The starting design was an antibody Fv whose heavy-chain and light-chain loops met around the C-terminal end of its target, an antitoxin Xre/MbcA/ParS-like toxin-binding domain-containing protein from Bacteroidota. All structures and binding outcomes here were computed, and none was measured in an assay.

Target sequence: MIKLEQYYPGDEEWTAFSTLYRSMPQLAVLTELKNRFLDESLVYVIVGIVGDAALAWAERKIPALDHLRPVDCVGNTGLERRLKTMLMRMG

Starting design: VH: EVQLVQSGAEVKKPGASVKVSCKASGYTFTDYVMHWVRQAPGQGLEWIGYIRPHTGRPTYRRKFQGRVTMTADTSTSTVYMELSSLRSEDTAVYYCARGPSTDETTWALDYWGQGTLVTVSS VL: DVQVTQSPSSLSASVGDRVTITCRSSQSSRNRVFGNRLSWYLHKPGKAPQLLIYEVSNRASGVPDRFSGSGSGTDFTLTISSLQPEDFATYYCQQKEIGSATFGQGTKVEIK

Folding the sequences together gives this model.
Amino acid sequence: MIKLEQYYPGDEEWTAFSTLYRSMPQLAVLTELKNRFLDESLVYVIVGIVGDAALAWAERKIPALDHLRPVDCVGNTGLERRLKTMLMRMG
Amino acid sequence: EVQLVQSGAEVKKPGASVKVSCKASGYTFTDYVMHWVRQAPGQGLEWIGYIRPHTGRPTYRRKFQGRVTMTADTSTSTVYMELSSLRSEDTAVYYCARGPSTDETTWALDYWGQGTLVTVSS
Amino acid sequence: DVQVTQSPSSLSASVGDRVTITCRSSQSSRNRVFGNRLSWYLHKPGKAPQLLIYEVSNRASGVPDRFSGSGSGTDFTLTISSLQPEDFATYYCQQKEIGSATFGQGTKVEIK
């Protein structure tokens, strides 16, 4: 399995990618996701790609994350980069 | 079996619009993105964009931004691509193609529709 | 957008020949996310395109092992080890990038 954080293109690239999702409707799932993720740009992208199932998805072990849950990536720079890289590869 | 069935051929005049449909079956429609690709006579394949059916969110190639609209109807498992302000160079066979699921980062167009010929002529 | 150039544009070959097609992408300095997002397709007139190879070197389901892909960075190769009658077609590589999924211009493989 490729370690996705090795492909992370940098914070400028992430910021540019995440601004594509900035205009999100206000959903109840957004509030709970904002409580779980410190970086609001992650929340906008996750909801924009996954939709209404985003909360359940964030709790699921994901093969592309080396079987971590998206919520388990919070607070570790390398793991957050892994998550961001996965999301950019889904766009 | 996965099937993508497209609407029939269209003949249009310059300046008009065309809307091509792509009905999916044999898989969970909302789990996969749908791409549109075209091939003009004597030319190669050209990517137009994709839509995520479960969110309705499209991504368009910059060349087509402003002229293309992609939509999805989850009740009928159908994706539509509308191209406006048609020109003769828009004459092509238009294909829908299934992309990766929301759990995959693998980028592959594994199933294709049969194609829809759109002819733009005076 | 990334630019993708295939070489050659066409070739003539006989059944049993080894055929090699190359694909070169222009990469932005920041397109590291999709460097290995290279796929190959076969297209015959009047038929829909068919996926052959994804992520550089992985054969799609049902694709014979005479098809192989390789490469890295900006340079990629499709090889057909022993050309069969059904392999005369046009071949396209496709490079995925954020917001785009650009095809090469195609390589037509014709019977000699």

Numbering is sequential along each chain, and residues without a chain label belong to the target. In CDR-H2, heavy-chain R52 and H54 lay against helical I49 and V50, while heavy-chain R57 reached L20 and Y21. In CDR-H3, heavy-chain D103 formed a salt bridge with R60, and heavy-chain T105 rested on M86 and R89. Light-chain V33, N36, R37 and E55 surrounded R89, and light-chain I98 sat against F17. Heavy-chain Y50 and light-chain K96 hydrogen-bonded to the backbone of the terminal G91. This design was the first reference, the best design so far, on which a variant was built and against which it was judged.

Predicted binding under heavy-chain R52N was severely impaired. The arginine had lain along I49 and hydrogen-bonded to the M90 backbone. Asparagine was probably too short to do both, though the variant could not be placed reliably on the target.

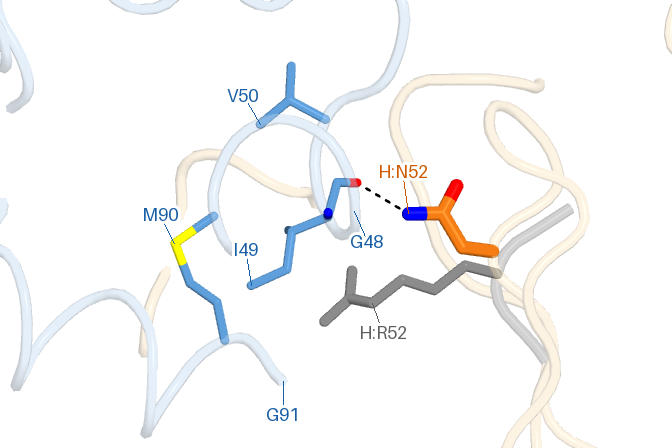
Heavy-chain R52N is shown with the old side chain in gray, the new one in orange, and target residues including I49 and M90 in blue. These views use one predicted model apiece and draw its polar contacts as dashes; the discussion ignores those that don't recur across predictions.

The heavy-chain R52L variant's predicted affinity was also far below that of the reference, and again no dependable pose emerged. Leucine is hydrophobic but cannot donate a side-chain hydrogen bond. Together, the two replacements suggested that spanning I49 and M90 took both arginine's length and its polar tip.

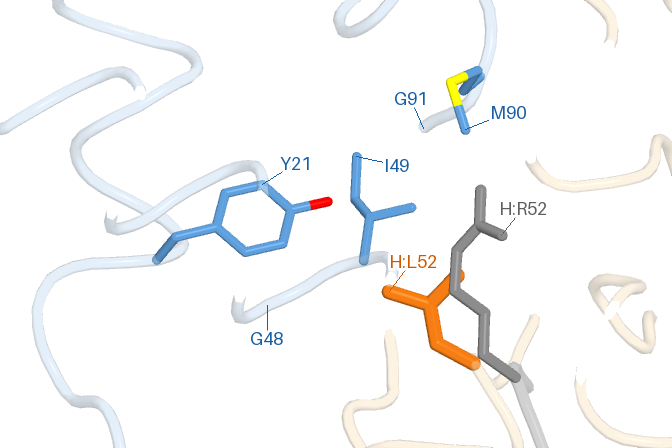
Heavy-chain R52L is shown with target Y21, I49 and M90.

Against the reference, heavy-chain T102I won on predicted binding and was carried forward. Threonine had only grazed I49, W57 and M90, and isoleucine did likewise while also brushing V50. Nearby, heavy-chain W107 gained a hydrogen bond to the R89 backbone and settled against M90, although light-chain N36 lost its bond to R89. A nonpolar side chain plausibly suited this hydrophobic patch and helped seat the rest of CDR-H3.

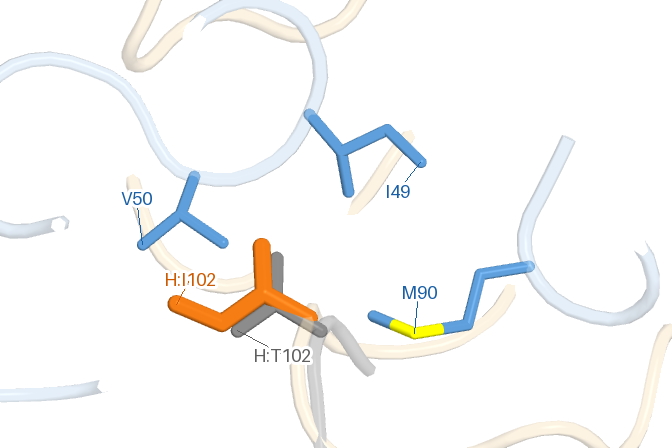
Heavy-chain T102I is shown with target I49, V50 and M90.

The light-chain I98L mutant was expected to bind far less avidly than the reference. The CDR-L3 isoleucine had rested against F17, whereas the leucine variant had no trustworthy pose to inspect. Because the two side chains differ only in branching, the fit here probably depended on shape as well as hydrophobicity.

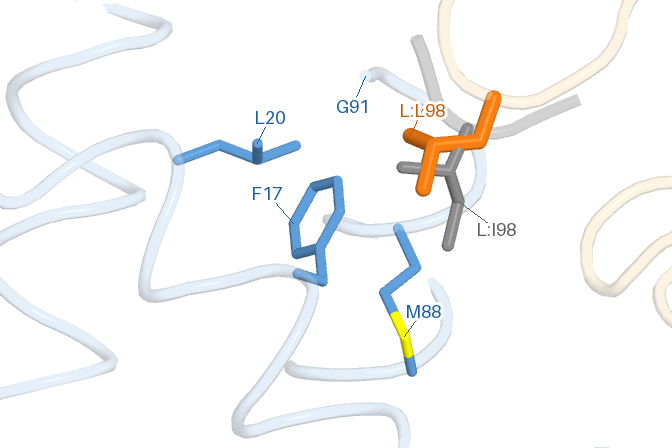
Light-chain I98L is shown with target F17, L20 and M88.

Light-chain G35Y and R37D together made modelled binding stronger, and both were kept. In CDR-L1, the new tyrosine lay against Y7, where glycine had made no lasting contact. The old arginine had held a positive charge close to R89, and aspartate replaced that repulsion with a salt bridge. Light-chain S29 also gained a hydrogen bond to E13, while light-chain K96 lost its bond to G91. Both mutations made chemical sense, but neither was tested alone.

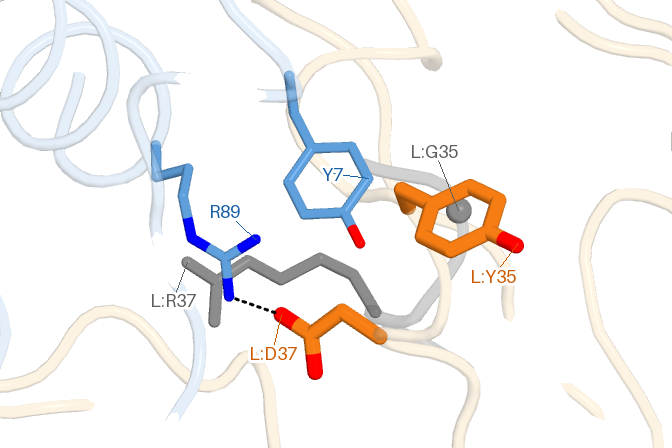
Light-chain G35Y and R37D are shown with target Y7 and R89, with the old binder laid onto the new pose.

Computed binding improved under light-chain S29L, and this variant became the reference. Serine's hydrogen bond to E13 gave way to leucine packing against the same residue, perhaps along the nonpolar stem of the glutamate. Light-chain K96 and G99 gained hydrogen bonds to the G91 backbone, while heavy-chain Y50 lost its own and light-chain D37 lost its salt bridge. The benefit may therefore have come partly from a wider resettling of the interface.

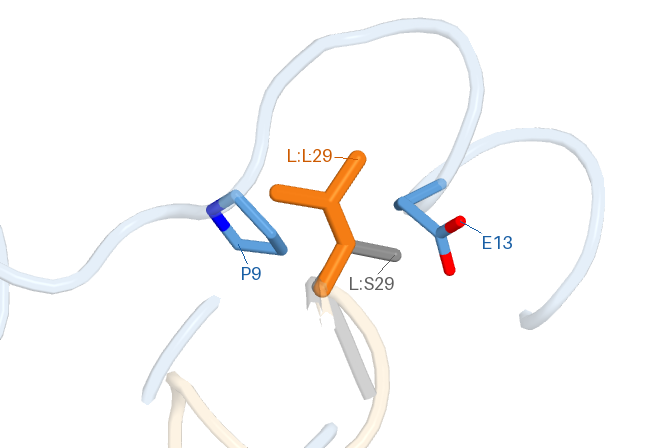
Light-chain S29L is shown with target P9 and E13.

With light-chain F34Y and I98E, predicted affinity was lower than that of the reference. Tyrosine kept phenylalanine's contact with R89 and added a hydrogen bond to the M88 backbone. Glutamate only skimmed F17 and L20, where isoleucine had nestled against F17 and M88. Heavy-chain T105 also lost its hydrogen bonding to R89, and light-chain V33 its packing there. A charge seemed ill suited to the hydrophobic surface around F17, but either mutation could have been responsible.

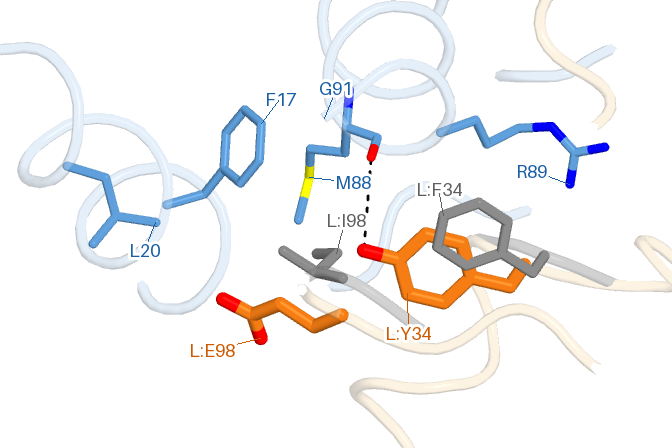
Light-chain F34Y and I98E are shown with target F17, L20, M88 and R89.

Light-chain L29S with Y35D lost to the reference on modelled binding. The restored serine gave up leucine's packing against E13 without recovering its earlier hydrogen bond. Aspartate still touched Y7, but offered it no aromatic ring. Hydrogen bonds from heavy-chain T105 to R89 and from light-chain K96 to G91 also disappeared. Reduced nonpolar contact along CDR-L1 was a plausible cause, though the two effects could not be separated.

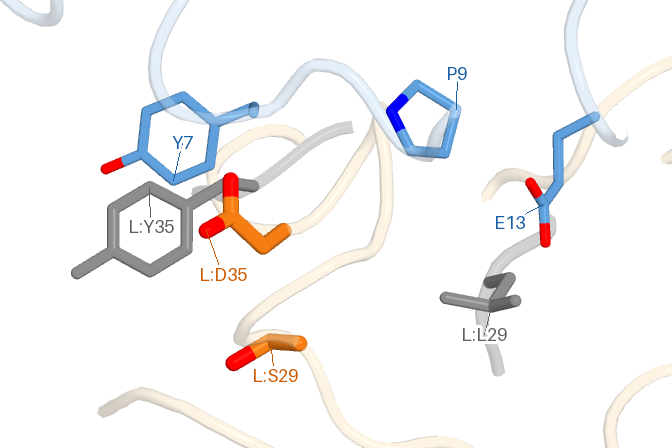
Light-chain L29S and Y35D are shown with target Y7, P9 and E13.

The light-chain F34M mutant was expected to bind about as well as the reference, which stayed unchanged. Methionine lay against R89 as phenylalanine had, suggesting that a large nonpolar side chain sufficed without a ring. Elsewhere, light-chain N36 regained its hydrogen bond to R89, heavy-chain T105 lost its backbone bond to that residue, and light-chain R32 let go of Q6 and Y7.

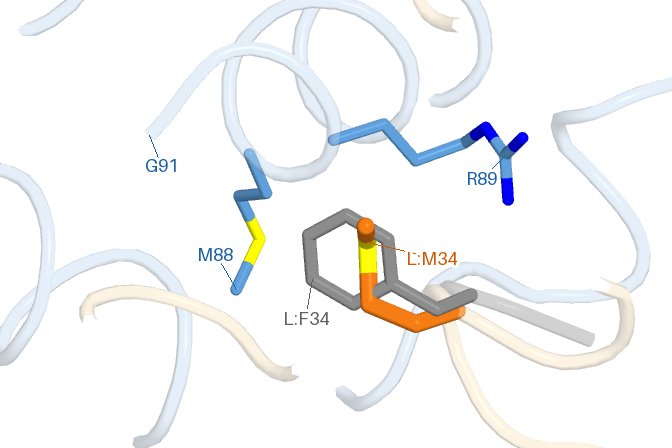
Light-chain F34M is shown with target M88, R89 and G91.

Light-chain F34Y alone made predicted binding weaker. Tyrosine again kept the R89 contact and bonded to the M88 backbone. Heavy-chain T105 lost its backbone bond to R89, but that had also happened with methionine at no net cost. More tellingly, light-chain V33 lost its packing against R89 in both tyrosine variants, so accommodating the hydroxyl may have disturbed its neighbour. This mutation could thus account for at least part of the earlier double mutant's decline.

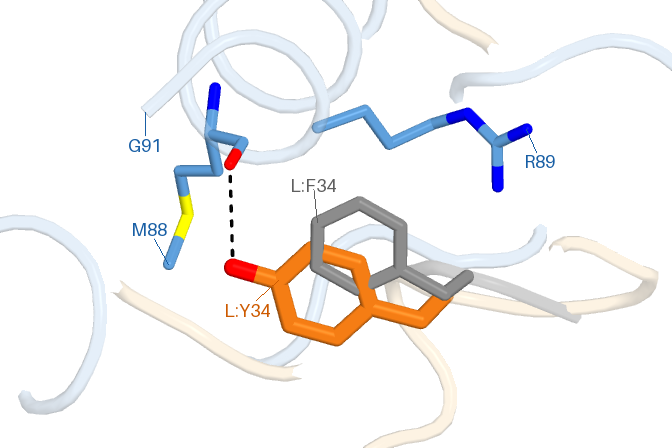
Light-chain F34Y is shown with target M88, R89 and G91.

Under heavy-chain Y50S, computed binding was impaired. In the reference, the tyrosine only brushed M90 and G91, and serine made no persistent contact at all. Heavy-chain H54 shifted its contacts toward G51 and D52, while heavy-chain W107 lost its hold on R89 and M90. The tyrosine ring may have mattered mainly as a support for that tryptophan.

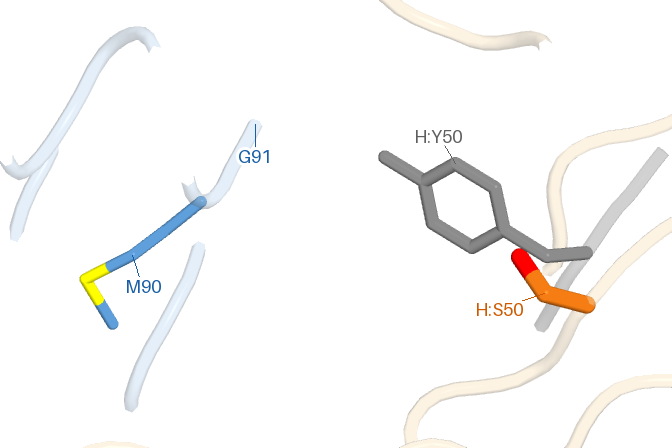
Heavy-chain Y50S is shown with target M90 and G91.

The heavy-chain H54G variant's predicted affinity was higher, and it replaced the reference. Histidine had leaned on V50 and hydrogen-bonded to its backbone, whereas glycine merely grazed G51. In exchange, heavy-chain T55 packed against I49, heavy-chain W107 reached G91, and heavy-chain Y50 recovered its bond to the G91 backbone. Less bulk, or glycine's greater backbone freedom, perhaps let the surrounding residues fit more closely.

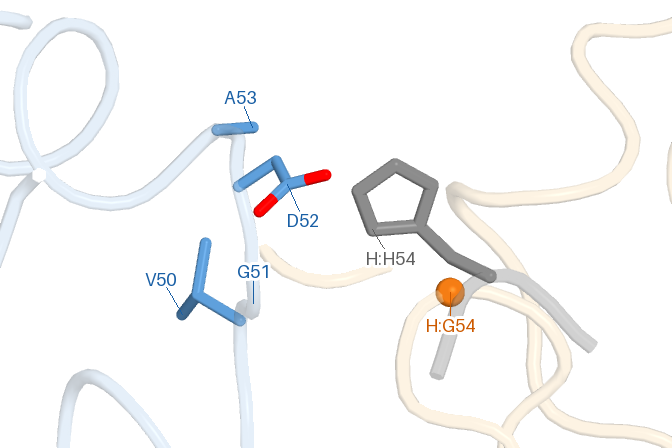
Heavy-chain H54G is shown with target V50, G51 and D52.

Light-chain R32W roughly tied with the reference on predicted binding and was not kept. Arginine and tryptophan each made only glancing contact with Y7, so the large ring apparently found little to grip. Light-chain N36 gained a hydrogen bond to R89, while the bonds from heavy-chain Y50 to G91 and from the light-chain Y35 backbone to R89 were lost.

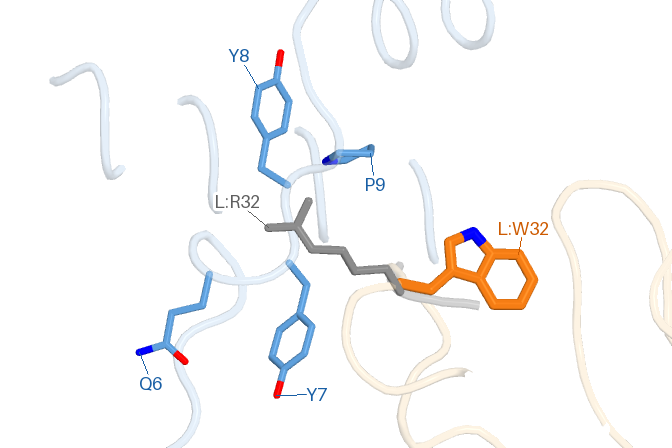
Light-chain R32W is shown with target Q6, Y7, Y8 and P9.

The light-chain R32N mutant was likewise expected to bind much as the reference did, and was set aside. Asparagine also just skimmed Y7. The same hydrogen bonds were exchanged, and light-chain V33 lost its packing against M88. Similar results for charged, aromatic and small polar side chains suggested a tolerant position at the rim of the interface.

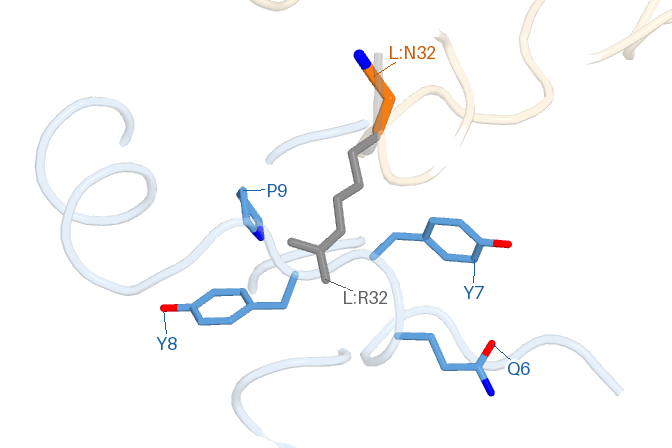
Light-chain R32N is shown with target Q6, Y7, Y8 and P9.

Heavy-chain D103H made no appreciable difference to modelled binding, so aspartate stayed. Its salt bridge with R60 gave way to histidine packing against the same residue, and heavy-chain W107 lost its contact with G91. Salt bridges often contribute little once the cost of shedding water is paid, which may explain why packing could substitute.

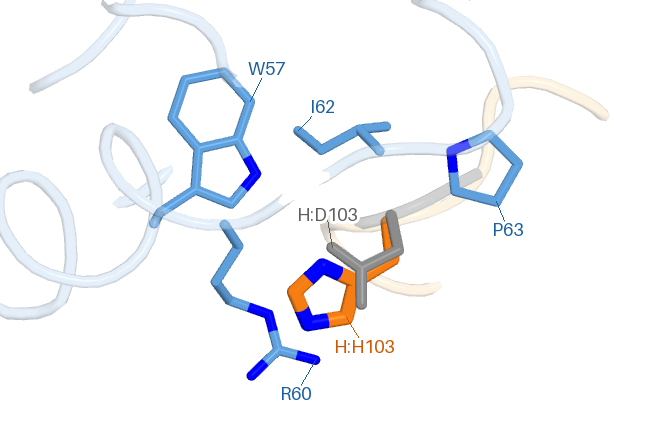
Heavy-chain D103H is shown with target W57, R60, I62 and P63.

The best design overall carried heavy-chain H54G and T102I with light-chain S29L, G35Y and R37D. It was predicted to bind far better than the start, through a confidently modelled interface.

Final design: VH: EVQLVQSGAEVKKPGASVKVSCKASGYTFTDYVMHWVRQAPGQGLEWIGYIRPGTGRPTYRRKFQGRVTMTADTSTSTVYMELSSLRSEDTAVYYCARGPSIDETTWALDYWGQGTLVTVSS VL: DVQVTQSPSSLSASVGDRVTITCRSSQSLRNRVFYNDLSWYLHKPGKAPQLLIYEVSNRASGVPDRFSGSGSGTDFTLTISSLQPEDFATYYCQQKEIGSATFGQGTKVEIK

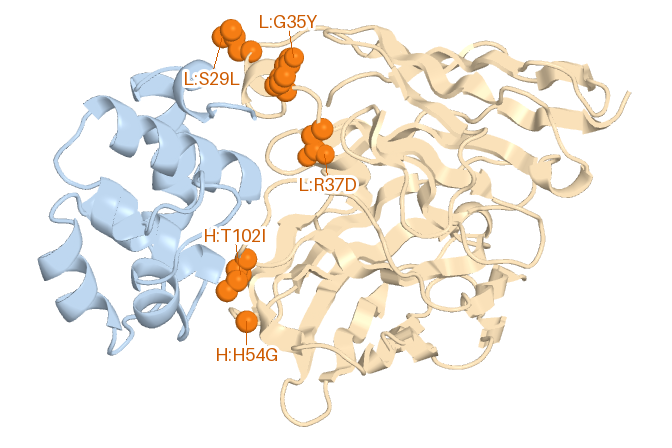
The whole final complex is shown with the target in pale blue, the binder in pale orange, and the side chains that differ from the start as orange spheres.

The predictions favored a binder that enclosed the target's C-terminal stretch, M88 to G91, with close packing and hydrogen bonds, often to its backbone. Heavy-chain R52, T105 and W107 and light-chain V33, Y35, K96 and G99 carried that grip. The most demanding positions tested were heavy-chain 52, which favored a long arginine spanning I49 and M90, and light-chain 98, which favored isoleucine's shape against F17. The models also preferred nonpolar side chains at heavy-chain 102 and light-chain 29, tyrosine at heavy-chain 50, glycine at heavy-chain 54, and phenylalanine or methionine at light-chain 34. Light-chain Y35 and D37 were favored as a pair, bringing a ring to Y7 and removing a positive charge beside R89, even though the salt bridge did not persist. Light-chain 32 and heavy-chain 103 tolerated the replacements tried. The predictions argued against shortening heavy-chain R52 or Y50, altering the branching of light-chain I98, or adding a hydroxyl to light-chain F34, even for the sake of a new hydrogen bond.